# Fitting a nanobody around a tryptophan

A tryptophan on a surface loop, with a histidine beside it, marks this site on an alpha-L-rhamnosidase C-terminal domain-containing protein from Streptomyces. Its broad indole ring offers both a face to pack against and an NH for hydrogen bonding.

Target: MRPGDAGYRPFTVRPDARTGVDWARTSIRTLRGRASVDWARSGDSLRLAVEVPVGAEAEVHVPAARRRDTTAPHWAEYVRSEPGHVVYRVPHGRWEFAAKAESG

Starting nanobody: EVQLVESGGGLVQPGGSLRLSCAASGYTVSNRPMGWYRQAPGKGREFVAAIFRSGGTNYADSVKGRFTISRDNSKNTVYLQMNSLRAEDTAVYYCAAPGPYSYSDLYWGQGTQVTVSS

Structure prediction before any mutation:
Amino acid sequence: MRPGDAGYRPFTVRPDARTGVDWARTSIRTLRGRASVDWARSGDSLRLAVEVPVGAEAEVHVPAARRRDTTAPHWAEYVRSEPGHVVYRVPHGRWEFAAKAESG
Amino acid sequence: EVQLVESGGGLVQPGGSLRLSCAASGYTVSNRPMGWYRQAPGKGREFVAAIFRSGGTNYADSVKGRFTISRDNSKNTVYLQMNSLRAEDTAVYYCAAPGPYSYSDLYWGQGTQVTVSS
């Protein structure tokens, strides 16, 4: 690995679950291929599915108040919590996250 | 060809310690996450711990505070230090590494037996 390989930069997945819809699917072209995001709301939960192409990583901003309100894949690295989001990093692959809605 | 070879298992009394090793070939441990799973008789494999490229870690709730995953990049080896062992930790322990095309597809070692018994 070369010095300065810090150019390995994850792309950001940040779904806007504040919309009036119960699901969305989005894809983007990255330097390594197509990445996709789907999310769906069902009752009190939000499911978020992310596909990350080979050679890429993603920062996934899961809409949740606290880390314990999320379910993350074992191979997703917790990075930080922010107001309204819990941030994970995932490598290439298919990853599913879940979040509990804040109760009322 | 990826090979993962576990070692360090054995018989230990409750409260004891063991350190498992996973020597990798054809897979560079410094650049990719590595993990440990275990399988008790009659049960499926369950996640134990992972170490990420950054050095960050993730643990199953049942082992937090007792188990530590680490790596030695110069030996291309990952370790699982298991302290305060309990009877429920008895299992075959498997080293796991994500495959080149999807982190959902894992390479597995052959496993090493850990038995915790009085």
């Amino acid at each position: 690995m070369r010095p300065g390989d810090a150019g390995y930069r994850p792309f950001t997945v940040r779904p806007d679950a504040r919309t009036g819809v119960d699901w969305a699917r989005t894809s983007i072209r990255t330097l390594r291929g197509r990445a996709s995001v789907d999310w769906a709301r069902s009752g009190d939960s939000l499911r978020l599915a992310v596909e990350v192409p080979v050679g890429a990583e993603a920062e996934v901003h899961v809409p949740a108040a606290r880390r314990r309100d999320t379910t993350a894949p074992h191979w997703a690295e917790y990075v930080r919590s922010e107001p309204g989001h819990v941030v994970y990093r995932v490598p290439h692959g298919r990853w599913e996250f879940a979040a509990k809605a804040e109760s009322g | 060809e990826v090979q993962l070879v576990e070692s360090g298992g054995g018989l230990v009394q409750p409260g004891g310690s063991l350190r498992l090793s996973c020597a990798a070939s054809g897979y560079t441990v410094s650049n990719r996450p590595m993990g440990w799973y275990r399988q008790a008789p009659g049960k499926g494999r369950e996640f134990v711990a992972a170490i990420f490229r950054s050095g960050g870690t993730n643990y199953a709730d049942s082992v937090k505070g007792r188990f530590t995953i680490s790596r030695d990049n110069s030996k291309n080896t990952v370790y699982l230090q298991m302290n305060s062992l309990r009877a429920e930790d008895t299992a075959v322990y498997y080293c796991a590494a994500p495959g080149p095309y999807s982190y959902s597809d894992l390479y597995w070692g052959q496993g090493t037996q850990v038995t915790v018994s009085s």

Numbering runs sequentially along each chain, without antibody conventions. Every structure and binding effect here comes from computer prediction, not measurement.

That tryptophan is the target's W75, initially surrounded by the binder's P33, Y37, A50, F52, P98 and L106. The binder's CDR2 also reaches target Y8, E57, H74 and E77, while CDR3 lies along target H92.

Each candidate is built on the reference, the best design so far. Its mutations carry forward only if it becomes the new reference.

## Candidate 1

The binder with N58→Q + P100→Q should bind about as avidly as the reference. In CDR2, the longer Q58 loses the hydrogen bond to the target's H74 backbone. In CDR3, Q100 packs on target H92 and takes up the backbone hydrogen bond that binder G99 loses. Gains and losses may cancel.

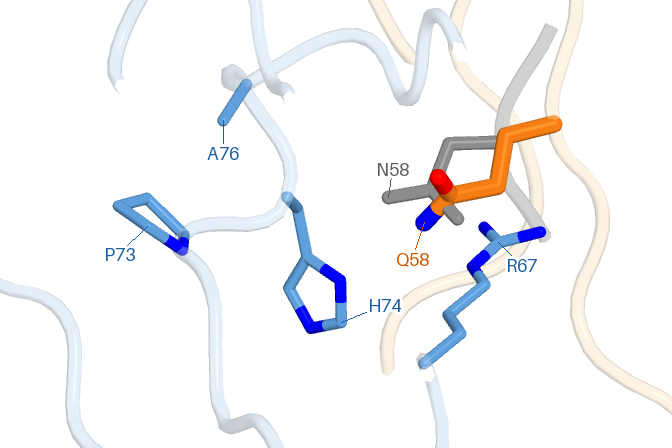
N58→Q beside target R67, H74 and A76, with the old side chain gray, the new one orange and target residues blue. These views use one predicted model apiece and draw its polar contacts as dashes; the text counts only contacts that most of the models share.

## Candidate 2

G99→S + L106→I, both in CDR3, may leave the binder about equally potent at binding. I106 preserves the hydrophobic contact with target W75. S99 loses the backbone hydrogen bond to target H92, but binder R32 now bonds to that histidine, perhaps compensating.

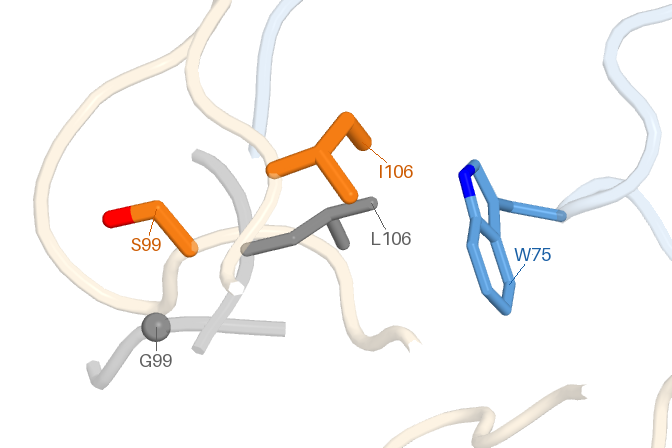
L106→I and G99→S with target W75.

## Candidate 3

With N58→T + P98→D, the binder is predicted to bind far more loosely, and no reliable pose emerges. N58 normally bonds to the target's H74 backbone, and P98 rests against target W75. Placing a carboxylate against that ring is a plausible cost, though neither mutation is tested alone.

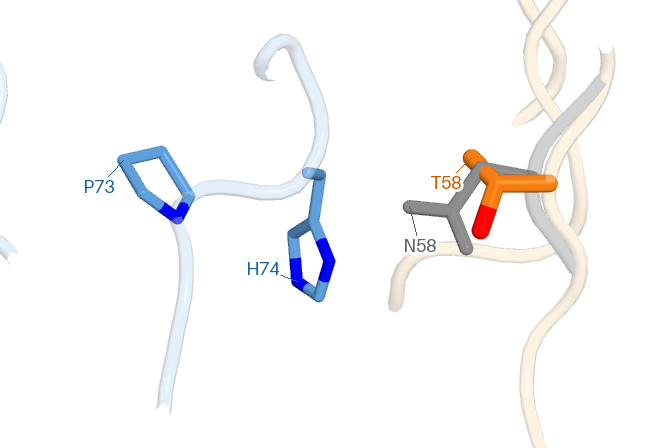
N58→T, overlaid on the reference pose, near target P73 and H74.

## Candidate 4

Evaluated together, F52→N + G99→E + S102→G + L106→G hurt predicted binding badly, leaving the pose unresolved. The reference's F52 spans target W75, A76 and E77, and its L106 also meets W75. Stripping away both hydrophobic side chains probably leaves the indole poorly covered.

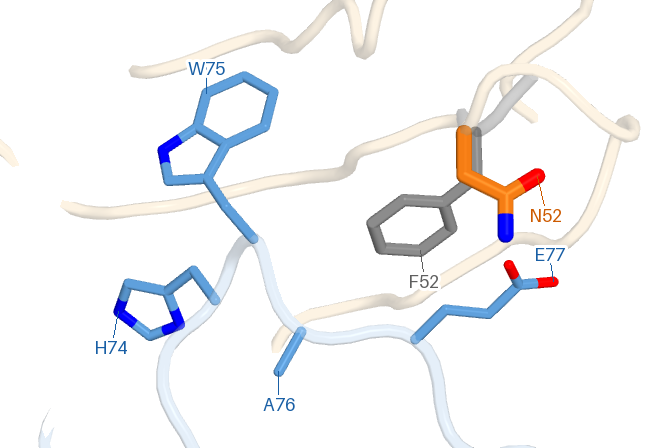
F52→N, overlaid on the reference pose, with target H74, W75, A76 and E77.

## Candidate 5

Swapped into the reference, R32→S + S54→N impairs modelled binding. In CDR1, S32 gives up arginine's glancing contact with target H92. In CDR2, N54 loses serine's hydrogen bond to target E77, suggesting that a short hydroxyl side chain suits this carboxylate better than an amide.

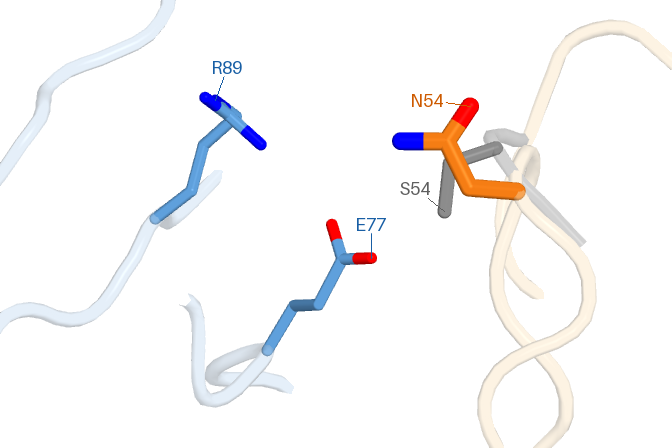
S54→N with target E77 and R89.

## Candidate 6

For G99→D + Y101→S, the predicted outcome is essentially unchanged affinity. D99 keeps the bond to target H92, which uses the binder's backbone, and position 101 only grazes target V54 and H92 either way. Binder Y103 loses its packing on target P91, H92 and W95 without evident cost.

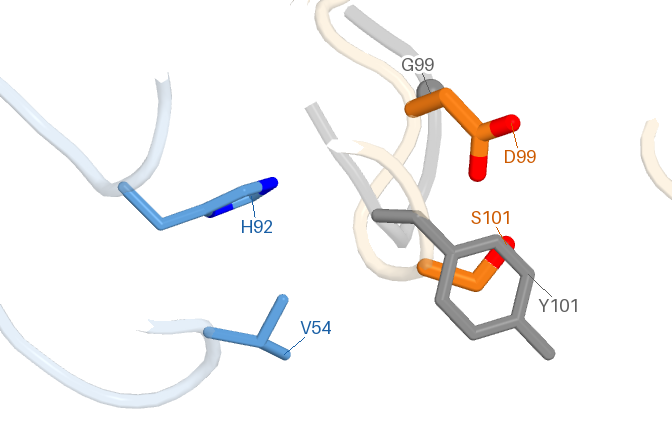
G99→D and Y101→S with target V54 and H92.

## Candidate 7

The binder with R53→K + S54→F + S102→Y + S104→D should bind less avidly than the reference. K53 keeps the charge but loses arginine's salt bridge to target E57 and its packing on target Y8. F54 has no hydroxyl for target E77. These CDR2 losses seem likelier causes than the already marginal CDR3 positions.

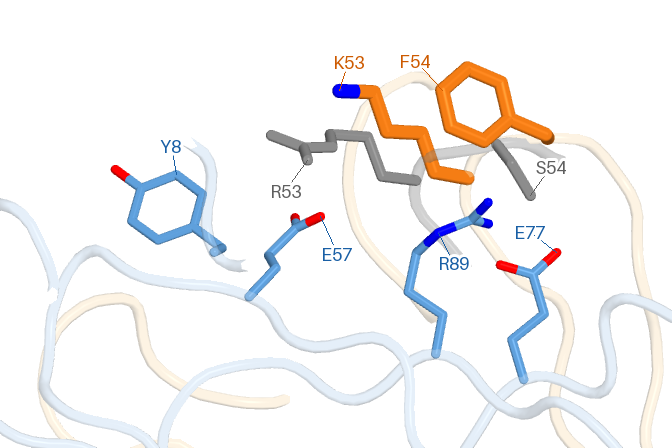
R53→K and S54→F with target Y8, E57, E77 and R89.

## Candidate 8

A50→G + F52→L + P98→G + Y101→F may render the binder far less potent at binding, with no dependable pose. The reference's A50, F52 and P98 all press on target W75. Shrinking them together probably dismantles the pocket that receives it.

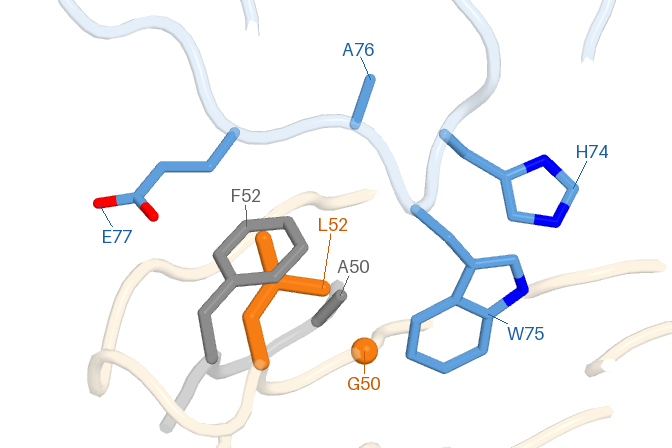
F52→L and A50→G with target H74, W75, A76 and E77.

## Candidate 9

With G35→R + L106→F, predicted binding is much looser, and the complex has no convincing arrangement. Binder G35 sits at the end of CDR1, just touching target W75, while L106 packs against it. A long, charged arginine may crowd out the indole, though this pair cannot separate the effects.

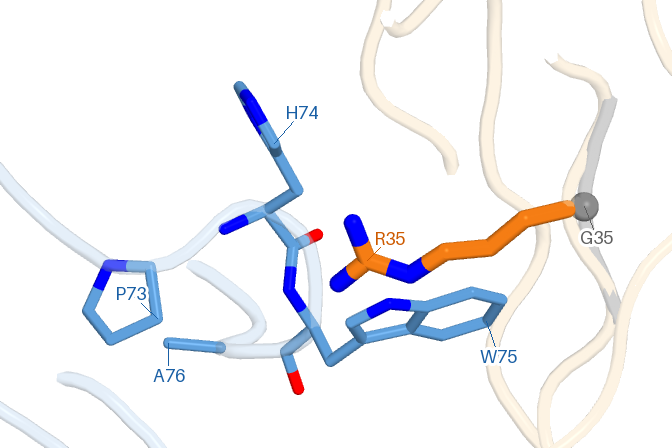
G35→R, overlaid on the reference pose, beside target H74, W75 and A76.

## Candidate 10

Evaluated together, R32→Y + M34→V help predicted binding, and this candidate becomes the reference. Y32 packs against target H92, which arginine only brushed, and binder P98 gains a backbone hydrogen bond to the same histidine. V34, like methionine, scarcely meets target W75. Contact between the tyrosine and histidine rings is a plausible source of the gain.

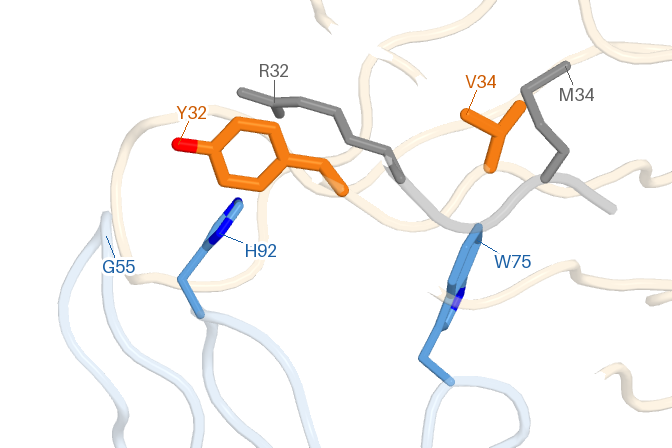
R32→Y and M34→V with target G55, W75 and H92.

## Candidate 11

Swapped into the reference, P100→L + L106→F boosts modelled binding, and both mutations carry forward. L100 keeps proline's packing on target V54 and adds H92. F106 extends from target W75 to W95, its ring meeting both tryptophans. Since phenylalanine fits here, R35 becomes the likelier problem in candidate 9.

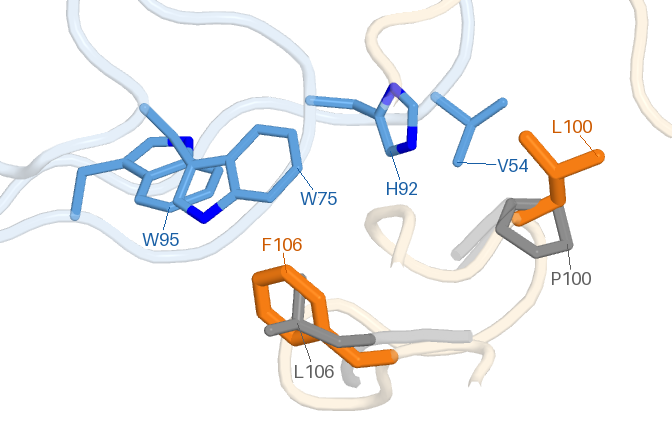
P100→L and L106→F with target V54, W75, H92 and W95.

## Candidate 12

For A50→S + F52→Y, the predicted outcome is a loss of affinity. Y52 keeps its packing and hydrogen-bonds to the target's H74 backbone, but binder N58 loses its own bond there. S50 no longer packs on target W75, and binder Y37 loses its bond to that residue. The added hydroxyls seem to disrupt more than they supply.

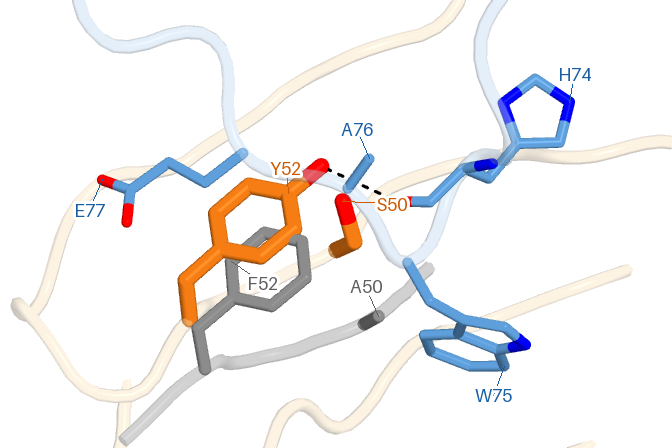
F52→Y and A50→S with target H74, W75, A76 and E77.

## Candidate 13

The binder with R53→L + P98→W should bind far less avidly than the reference. L53 lets go of target Y8. W98 retains proline's packing partners and adds target P91, yet binder Y103 loses its bonds to the target backbone, and binder F106 leaves target W95. The bulky indole may be displacing the rest of CDR3.

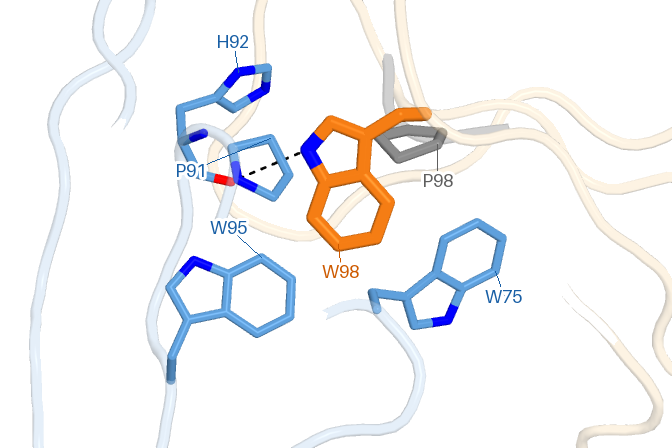
P98→W, with the old binder overlaid on the new pose, among target W75, P91, H92 and W95.

## Candidate 14

R53→K + G99→L may render the binder less potent at binding. L99 preserves the backbone bond to target H92, although binder F106 loses target W95. Lysine again fails to pack on target Y8, suggesting that arginine's flat guanidinium offers something charge alone does not.

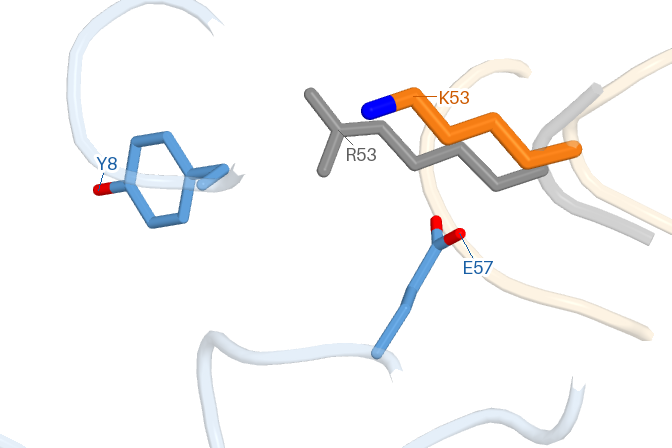
R53→K with target Y8 and E57.

## Candidate 15

With Y32→H + R53→Q + S54→G + G56→P, the binder is expected to bind far more loosely, and its placement is uncertain. The mutations replace the residues holding target H92, Y8 and E77, and proline may distort CDR2. The blame cannot be divided among them.

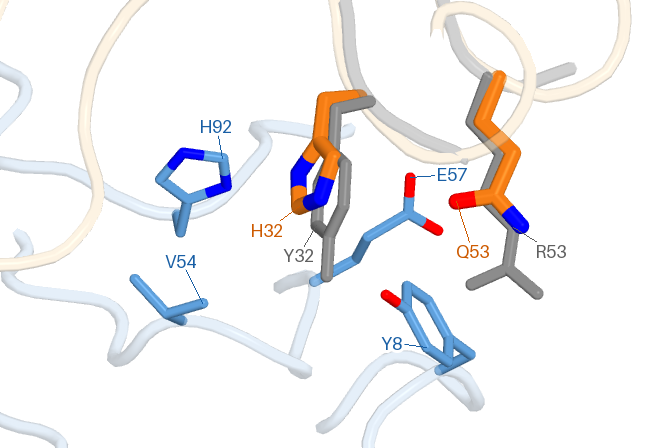
Y32→H and R53→Q, overlaid on the reference pose, with target Y8, V54, E57 and H92.

## Candidate 16

Evaluated together, N31→I + G99→S + Y103→P + D105→G help predicted binding, making this the reference. In CDR1, I31 packs on target Y8, where asparagine had no stable contact. P103 gives up tyrosine's contacts with target R34, V52 and P53 but keeps E51, adds G93 and retains the backbone pairing with R94. S99 still bonds to target H92, and position 105 stays clear of the target. New hydrophobic packing and a stiffer CDR3 could both contribute.

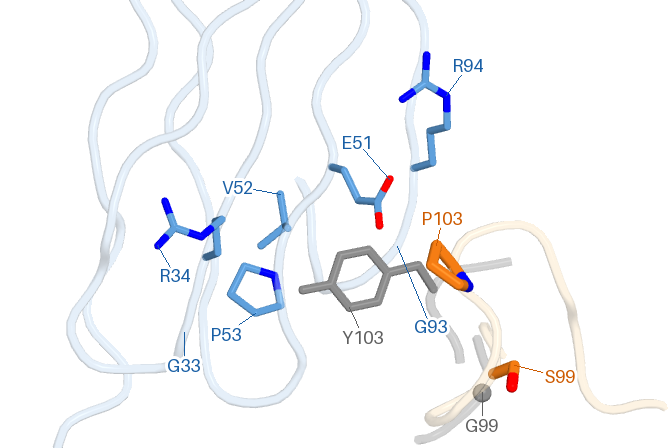
Y103→P and G99→S with target R34, E51, V52, P53, G93 and R94.

## Candidate 17

Swapped into the reference, V34→K + G35→M + A96→V + F106→R severely impairs modelled binding. K34 makes no lasting contact, but M35 and V96 now pack on target W75, and R106 still reaches both target tryptophans. Meanwhile, binder Y37 and A50 lose their hold on W75. The larger side chains probably overfill its pocket, and the new charges may add to the cost.

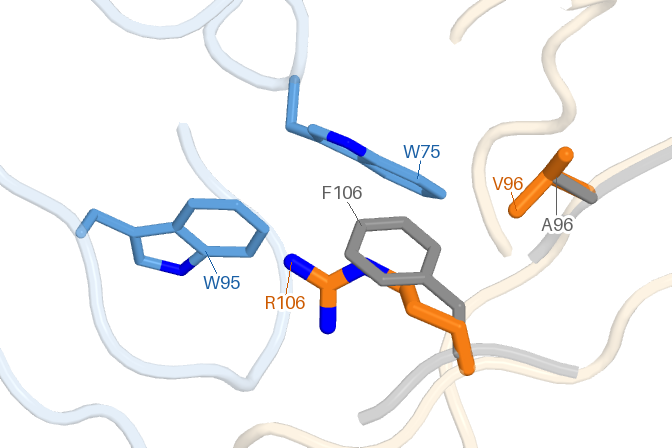
F106→R and A96→V with target W75 and W95.

## The resulting design

Candidate 16 is the best overall, with a confidently modelled interface and far better predicted binding than the start. It carries N31→I + R32→Y + M34→V + G99→S + P100→L + Y103→P + D105→G + L106→F.

Final nanobody: EVQLVESGGGLVQPGGSLRLSCAASGYTVSIYPVGWYRQAPGKGREFVAAIFRSGGTNYADSVKGRFTISRDNSKNTVYLQMNSLRAEDTAVYYCAAPSLYSPSGFYWGQGTQVTVSS

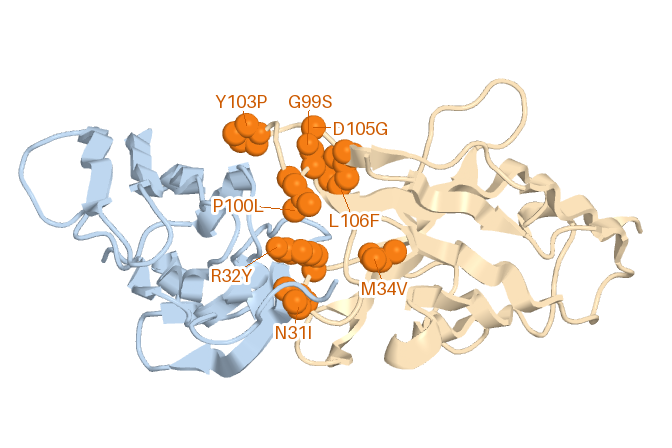
The whole final complex, with the target pale blue, the binder pale orange and side chains that differ from the start as orange spheres.

## What this target wants

The predictions favor a snug, mostly hydrophobic pocket for target W75. Binder P33, A50, F52, P98 and F106 line it, Y37 supplies a hydrogen bond, and small G35 and A96 leave room. F106 also reaches target W95.

Around target H92 and V54, they favor an aromatic residue at binder position 32 and a hydrophobic one at 100. CDR3 bonds to target H92 and R94 through its backbone, which may explain why positions 99 and 103 accept quite different side chains.

At the edges, they favor binder I31 and R53 against target Y8, the small hydroxyl of S54 for target E77, and F47 and N58 beside target H74.

Designs that hollow out the W75 pocket, crowd it, add charge to it or replace binder R53 all fare worse in prediction. Because mutations always come in groups, these preferences for individual positions remain inferences.